Biochemist: The target is a bacterial anti-sigma-factor antagonist: MNLDKVAVSRKQISGEVPMVVAEITDGCMYSGLFGSLDSARMSAVIEKLTYECESRCINLVIIDLGNVDAIDSAIAGQIIRLGNILKLVGVSTIYCGISSILANTMVTTGVSIGDVRVERDLKSALTLSYRLSGYKLIKNAE

The starting minibinder is: SLLAELRDLAARWRRLAEKNGGDPDYINVAEQAEQAIEELENGEAPRSEIRKRARYFRRNVDILEMLQ

Predicted structure:
Amino acid sequence: MNLDKVAVSRKQISGEVPMVVAEITDGCMYSGLFGSLDSARMSAVIEKLTYECESRCINLVIIDLGNVDAIDSAIAGQIIRLGNILKLVGVSTIYCGISSILANTMVTTGVSIGDVRVERDLKSALTLSYRLSGYKLIKNAE
Amino acid sequence: SLLAELRDLAARWRRLAEKNGGDPDYINVAEQAEQAIEELENGEAPRSEIRKRARYFRRNVDILEMLQ
Repeated sequence: MNLDKVAVSRKQISGEVPMVVAEITDGCMYSGLFGSLDSARMSAVIEKLTYECESRCINLVIIDLGNVDAIDSAIAGQIIRLGNILKLVGVSTIYCGISSILANTMVTTGVSIGDVRVERDLKSALTLSYRLSGYKLIKNAE
Repeated sequence: SLLAELRDLAARWRRLAEKNGGDPDYINVAEQAEQAIEELENGEAPRSEIRKRARYFRRNVDILEMLQ
């Protein structure tokens, strides 16, 4: 288990899928995937995201797919499975930047929109994350 | 220009990497931007493809900077 190095000496930038994370507020995390996904890379994404959510005590995560170039049906299924895994460990998920293929897969597999939170873009996902974290509930009672 | 925009984006992603303790995933994105600069300078990729990649690096950089 080589530290696959952050070293760039043999980088295959087009072949890697980096996942940048940033805390939004207490218990709420952004996760942005960049690049092209395939089935082999998706397993690593699921492992890293689950680890980050546990290590940071996250209960709400935004999964931003707007910088992912292509999603086939197998990848779409794995992305949906990721959301289900997170739900089982107490982490709510907001997807943003989803493709038409992913949206169609959600419909085809019987995932209702009510079971999964989806926002058109990152700005909307951020707004929803603040609302779900209780930031604006007191003010929105007006 | 496209080249100036890419240089700005690469520098901003490098700064994000520093703010995140040299996180290899942030570094990877910065390196992708730097690779696009090289491909543009060397004529190794069409400008339209490089422009798409620039949108890719720009899309969330402002928000990620705010979250730091």

Structural biologist: All structures and outcomes here are computed predictions, not measurements, and real binding may differ.

Biochemist: In the first trial, do Trp13Phe, Asn60Gln and Leu67Asn gain affinity?

Structural biologist: No, predicted affinity falls sharply. In the parent sequence, Trp13 rests against target Phe34, Asn60 hydrogen-bonds to target Asp64, and Leu67 covers target Ala22 and Ile24. The variant has no reliable placement. Reduced hydrophobic contact is a plausible cause, but no single replacement can be blamed.

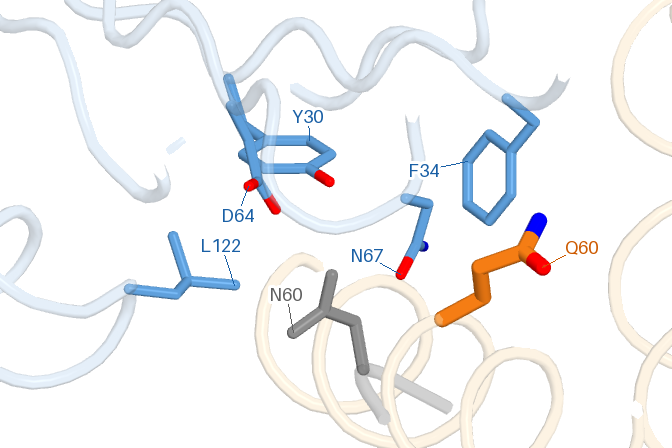
Asn60Gln is overlaid on the earlier pose near target Asp64 and Leu122, with the old side chain gray, the new orange and target residues blue. Each close-up shows one of several predicted models, with close polar atoms joined by dashes; the discussion ignores those that don't recur across predictions.

Biochemist: Would Asp25Ile, Glu31Phe and Arg59Lys make a stronger or weaker candidate?

Structural biologist: Much weaker, by prediction, with no dependable pose. The parent's Asp25 and Arg59 form salt bridges with target Lys48 and Asp64, respectively, while Glu31 has no steady partner. Isoleucine cannot offer aspartate's polar interactions, which may contribute.

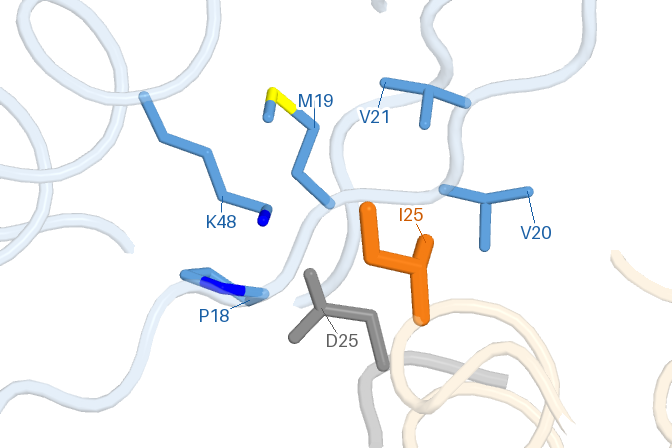
Asp25Ile is shown with target Pro18, Met19 and Lys48.

Biochemist: What follows from Arg59Pro with Asn60Phe?

Structural biologist: Decline, and a large one in predicted binding. Both original residues sit in the binder's third helix and engage target Asp64. Proline probably disrupts that helix, and phenylalanine's side chain cannot replace the hydrogen bond. The resulting placement is uncertain.

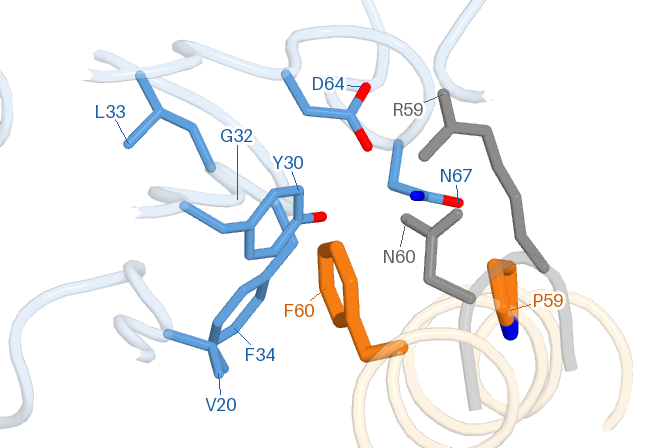
Asn60Phe and Arg59Pro are shown with target Tyr30, Phe34 and Asp64.

Biochemist: In what direction, if any, would Asp25Gly, Glu31Lys and Leu67Ile move binding?

Structural biologist: Predicted binding stays about level. Gly25 loses the salt bridge to target Lys48, Lys31 finds no steady partner, and Ile67 still meets target Ile24. Binder Asn28 and Val29 leave target Pro18, while Pro24 and Gln68 reach target Gly15 and Ala22. That salt bridge seems dispensable, but the parent sequence stays.

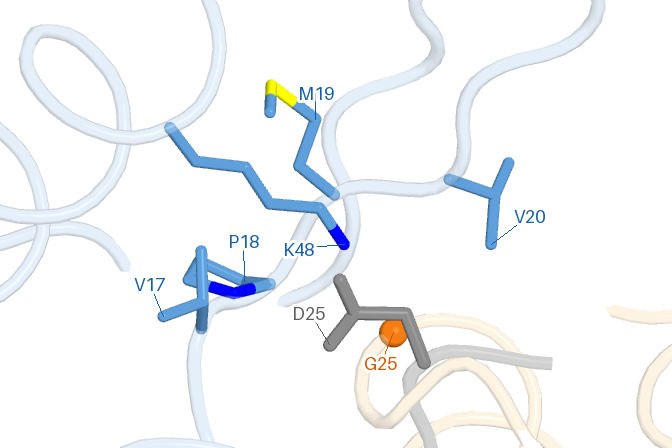
Asp25Gly is shown with target Met19, Val20 and Lys48.

Biochemist: Give me a call on Asp25Asn with Gln32Met: keep, cut or indifferent?

Structural biologist: Cut; predicted binding is far worse. In the parent's second helix, Asp25 pairs with target Lys48, and Gln32 only grazes target Ile13 and Pro18. The variant has no trustworthy pose, and since the previous trial tolerates losing that salt bridge, these contacts don't explain the drop.

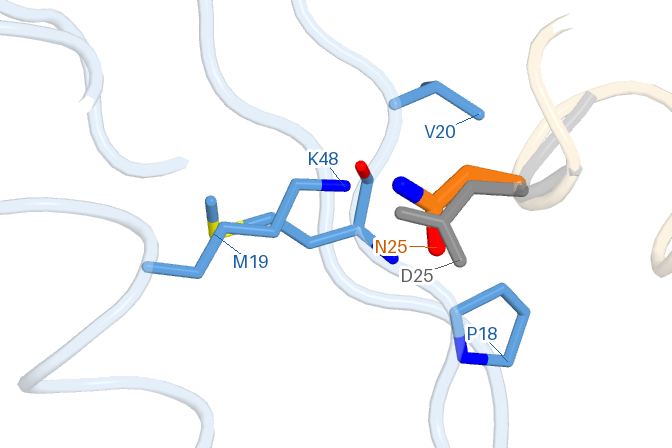
Asp25Asn is overlaid on the earlier pose beside target Pro18, Met19 and Lys48.

Biochemist: Will Asp25Asn, Glu31Asp and Arg59Leu let the binder engage more strongly?

Structural biologist: No, far less strongly in the prediction, with no settled placement. Position 31 has no steady contact to lose, but the other replacements remove the charges that pair with target Lys48 and Asp64. Losing both may be too much for this parent sequence.

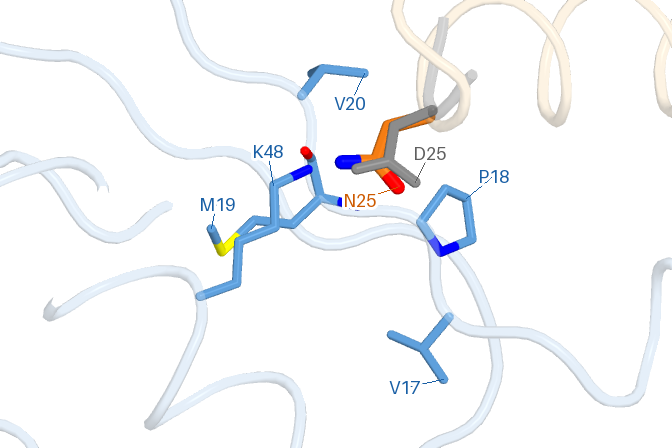
Asp25Asn is overlaid on the earlier pose near target Val17, Val20 and Lys48.

Biochemist: Is the combination of Asn28Ala, Asn60Ser and Leu67His a gain in affinity?

Structural biologist: Yes, predicted affinity improves, and this becomes the parent sequence. The pose shifts. Ala28 keeps contact with target Pro18 but loses a hydrogen bond to Glu16, and Ser60 only brushes target Asp64. His67 lies against target Ile24 and Leu126 and hydrogen-bonds to Tyr130. The smaller side chains may let the binder settle differently, though the credit cannot be divided.

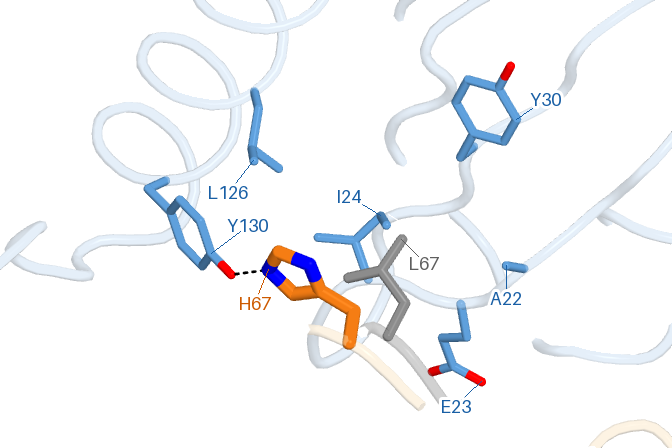
Leu67His is shown with target Ile24, Leu126 and Tyr130.

Biochemist: Would Tyr26Leu with Ala28Gln be a stronger or weaker candidate?

Structural biologist: Neither; it is predicted to be about equivalent, so the parent sequence stays. Leu26 retains contact with target Val20 but loses tyrosine's hydrogen bond to the Val21 backbone. Gln28 still meets target Pro18. Binder His67 lets go of target Leu126 and Tyr130, while new contacts with target Tyr30 and Val20 perhaps compensate.

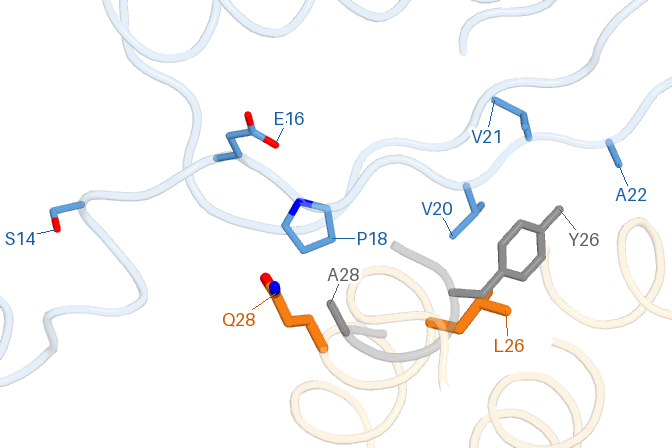
Tyr26Leu and Ala28Gln are shown with target Pro18, Val20 and Val21.

Biochemist: How would you sum up Trp13Met with Ser60Met?

Structural biologist: A steep predicted decline. Trp13, in the binder's first helix, covers target Val20 and Phe34, while Ser60 sits lightly near target Tyr30 and Asp64. Methionine may lack the breadth of the first and crowd the site of the second, but there is no reliable pose to check.

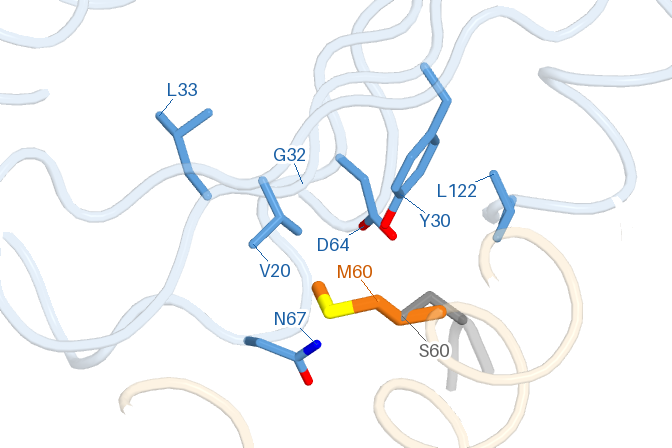
Ser60Met is shown with target Tyr30, Asp64 and Asn67.

Biochemist: Which way, if any, would Pro24Leu and Tyr26Ala move binding?

Structural biologist: Far downward, as modelled, leaving the placement uncertain. Binder Pro24 has no steady contact, whereas Tyr26 meets target Val20 and bonds to the Val21 backbone. Since leucine at 26 can be tolerated, lost bulk seems a likelier cause than the lost bond, though Pro24Leu may also matter.

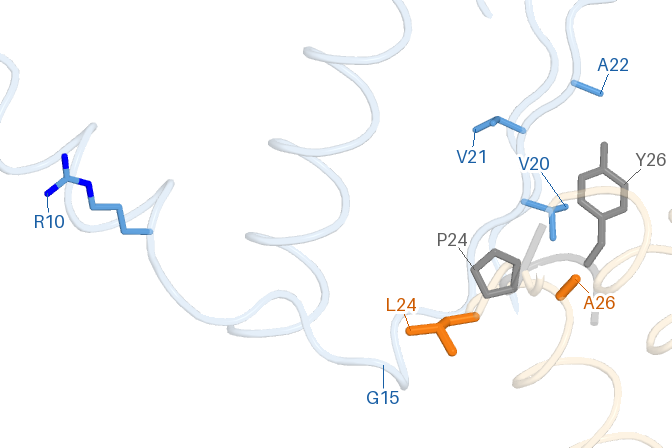
Tyr26Ala and Pro24Leu are shown with target Gly15, Val20 and Val21.

Biochemist: Keep, cut or indifferent on Arg59Glu with His67Leu?

Structural biologist: Keep; predicted binding improves, giving a new parent sequence. Position 59 trades contact with target Gly66 for a faint touch on Leu122. The restored Leu67 holds target Ile24 without histidine's contacts to Leu126 and Tyr130. Binder Asp25 leaves target Pro18, but Ser60 gains a hydrogen bond to target Asn67, so the benefit may be indirect.

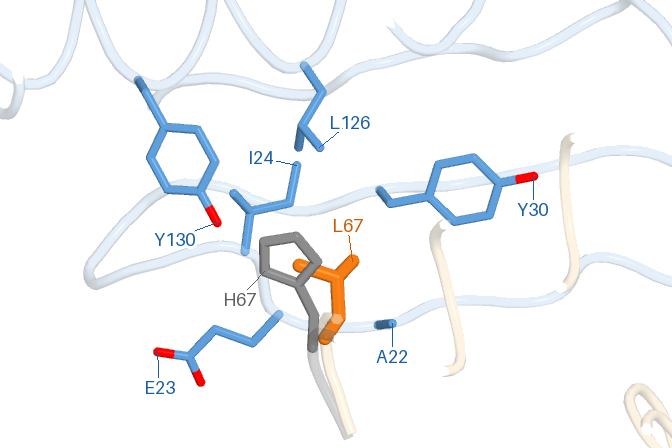
His67Leu is shown with target Ile24, Leu126 and Tyr130.

Biochemist: Will Asp25Asn and Tyr56Gly let the binder engage more strongly?

Structural biologist: Yes, more strongly by prediction, and both enter the parent sequence. Asn25 loses the salt bridge to target Lys48, keeps a hydrogen bond to the Met19 backbone and adds contact with Val20. Removing the binder's Tyr56 ring from target Gly66 may make room for the new hydrogen bond between binder Phe57's backbone and target Asn67. Asp25Asn also appears in two earlier losing trials, so context seems to matter.

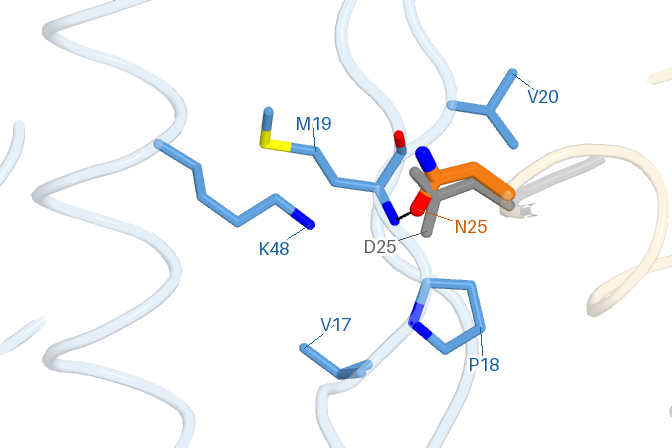
Asp25Asn is shown with target Met19, Val20 and Lys48.

Biochemist: Do Val29Glu, Glu59Asp and Leu67Phe raise affinity?

Structural biologist: No, they greatly reduce predicted affinity, and no convincing pose emerges. The parent's Val29 meets target Phe34, Leu67 meets target Ile24, and Glu59 hardly participates. A charge beside the target's aromatic ring is a plausible problem, as is extra bulk at binder position 67.

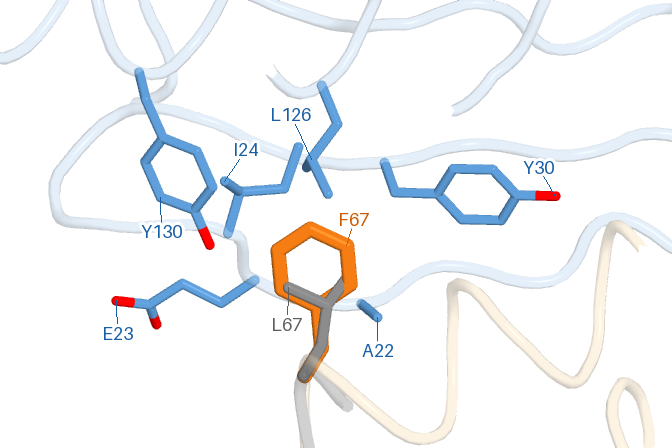
Leu67Phe is overlaid on the earlier pose near target Ile24, Leu126 and Tyr130.

Biochemist: Is the variant with Gln32Asn and Gly56Leu a stronger or weaker candidate?

Structural biologist: Much weaker, the prediction suggests. Binder Gln32 lies against target Phe34 and hydrogen-bonds to its backbone; asparagine, one carbon shorter, apparently cannot reach. Leu56 regains contact with target Gly66, but binder Phe57 loses its backbone bond to target Asn67. Either loss could matter.

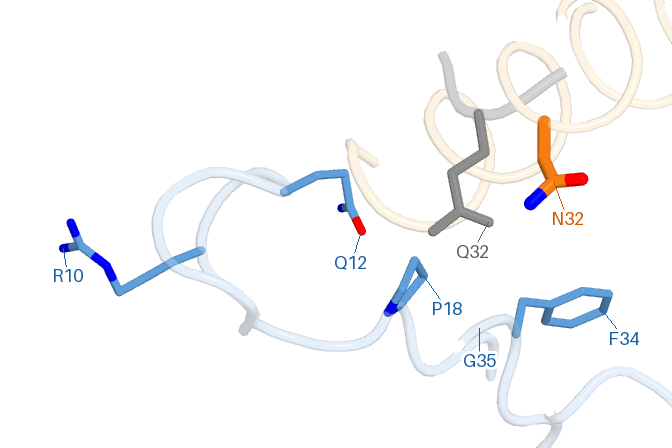
Gln32Asn is shown with target Pro18, Phe34 and Gly35.

Biochemist: Describe the consequence of Tyr26Leu, Val29Leu and Met66Gln.

Structural biologist: Decline, predicted to be large. Leu26 lacks the bond to target Val21, Leu29 meets target Asn67 as well as Phe34, and Gln66 loses a marginal touch on target Leu126. The pose shifts, taking binder Trp13 off target Val20 and Phe34. Because Tyr26Leu is tolerated in an earlier setting, I suspect the added bulk at 29, though it isn't isolated.

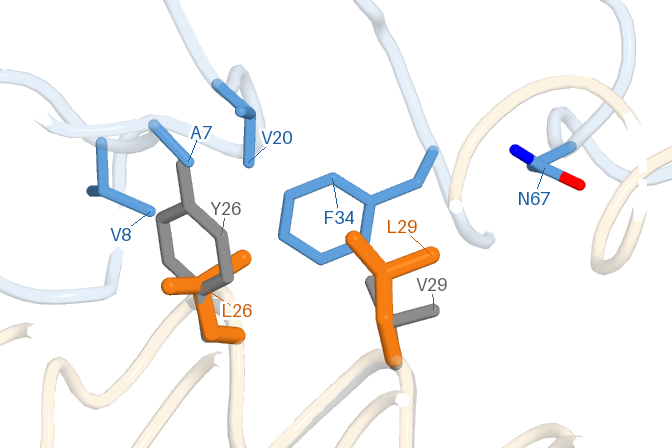
Val29Leu and Tyr26Leu are shown near target Val20, Phe34 and Asn67, with the old binder laid onto the new pose.

Biochemist: Where would Ala28Leu, Phe57Met and Leu67Lys move binding?

Structural biologist: Sharply downward, as computed. Leu28 still meets target Pro18. Met57 keeps the backbone bond to target Asn67 but loses contact with Phe34, and Lys67 lies against target Glu23 and Ile24. Binder Ser60 swaps its bond to target Asn67 for one to Tyr30. Losing an aromatic pairing and placing a charge by a hydrophobic residue may both hurt.

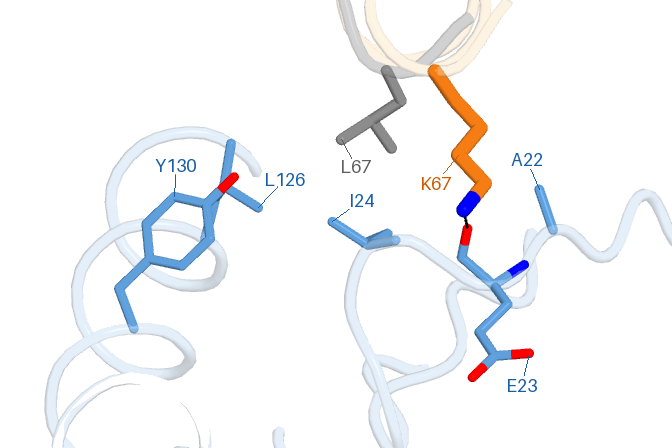
Leu67Lys is shown with target Glu23 and Ile24.

Biochemist: What is your call on Arg53Trp with Leu67Tyr?

Structural biologist: Cut; expected binding is far worse. Trp53 loses arginine's glancing contact with target Asn67. Tyr67 reaches target Ile24, Leu126 and Tyr130, hydrogen-bonding to the last. But the pose shifts, and binder Trp13, Asn25 and Ala28 lose target Phe34, Val20 and Pro18, respectively. The local gain seems to come at the expense of the wider interface.

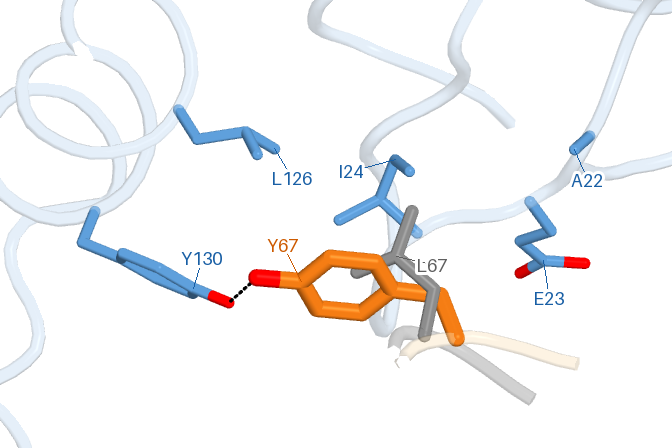
Leu67Tyr is shown with target Ile24, Leu126 and Tyr130.

Biochemist: Will Ser60Tyr, Ile63Val and Leu64Lys give stronger engagement?

Structural biologist: No, predicted engagement is far weaker. In the parent sequence, Ser60 bonds to target Asp64 and Asn67, Ile63 meets target Leu122 and Leu126, and Leu64 meets target Tyr30. The variant adopts a different pose, with these positions facing target residues such as Met106, Val118 and Ile98. The original site probably cannot accommodate the added bulk and charge.

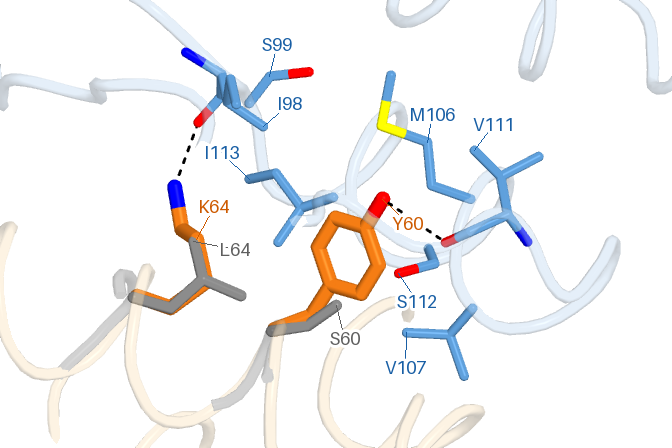
Ser60Tyr and Leu64Lys are shown near target Ile98, Met106 and Val111, with the old binder laid onto the new pose.

Biochemist: Which design is best overall?

Structural biologist: The one carrying Asp25Asn, Asn28Ala, Tyr56Gly, Arg59Glu and Asn60Ser. It is predicted to bind far better than the start, with a confidently modelled interface. Its sequence is: SLLAELRDLAARWRRLAEKNGGDPNYIAVAEQAEQAIEELENGEAPRSEIRKRARGFRESVDILEMLQ

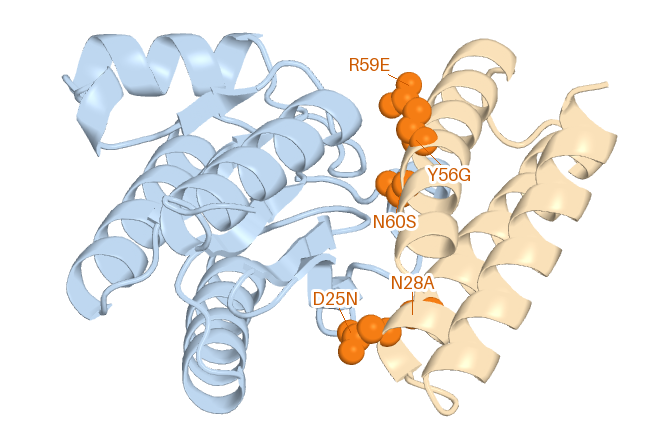
The whole final complex is shown with the target pale blue, the binder pale orange and side chains that differ from the start as orange spheres.

Biochemist: So what does this target want from a binder?

Structural biologist: The predictions favor hydrophobic cover for target Phe34 and Val20, supplied by binder Trp13, Tyr26, a compact Val29 and an aromatic Phe57, with Ala28 against target Pro18. Along the third helix, they favor aliphatic side chains: Ile63 against target Leu122 and Leu126, Leu64 against target Tyr30, and Leu67 against target Ile24.

They also favor hydrogen bonds from neutral groups, and neither starting salt bridge survives. Binder Asn25, Tyr26 and Gln32 reach the target backbone at Met19, Val21 and Phe34. A small, polar Ser60 bonds to target Asp64 and Asn67, and Gly56 seems to let the binder's backbone approach that same asparagine.

Since the replacements come in groups, the cautions are inferences. The predictions disfavor bulk at binder positions 56 and 60, a larger or charged residue at 29, shortening 32, losing the rings at 13 or 57, alanine at 26, lysine at 64 or 67, phenylalanine or tyrosine at 67, and proline within the third helix.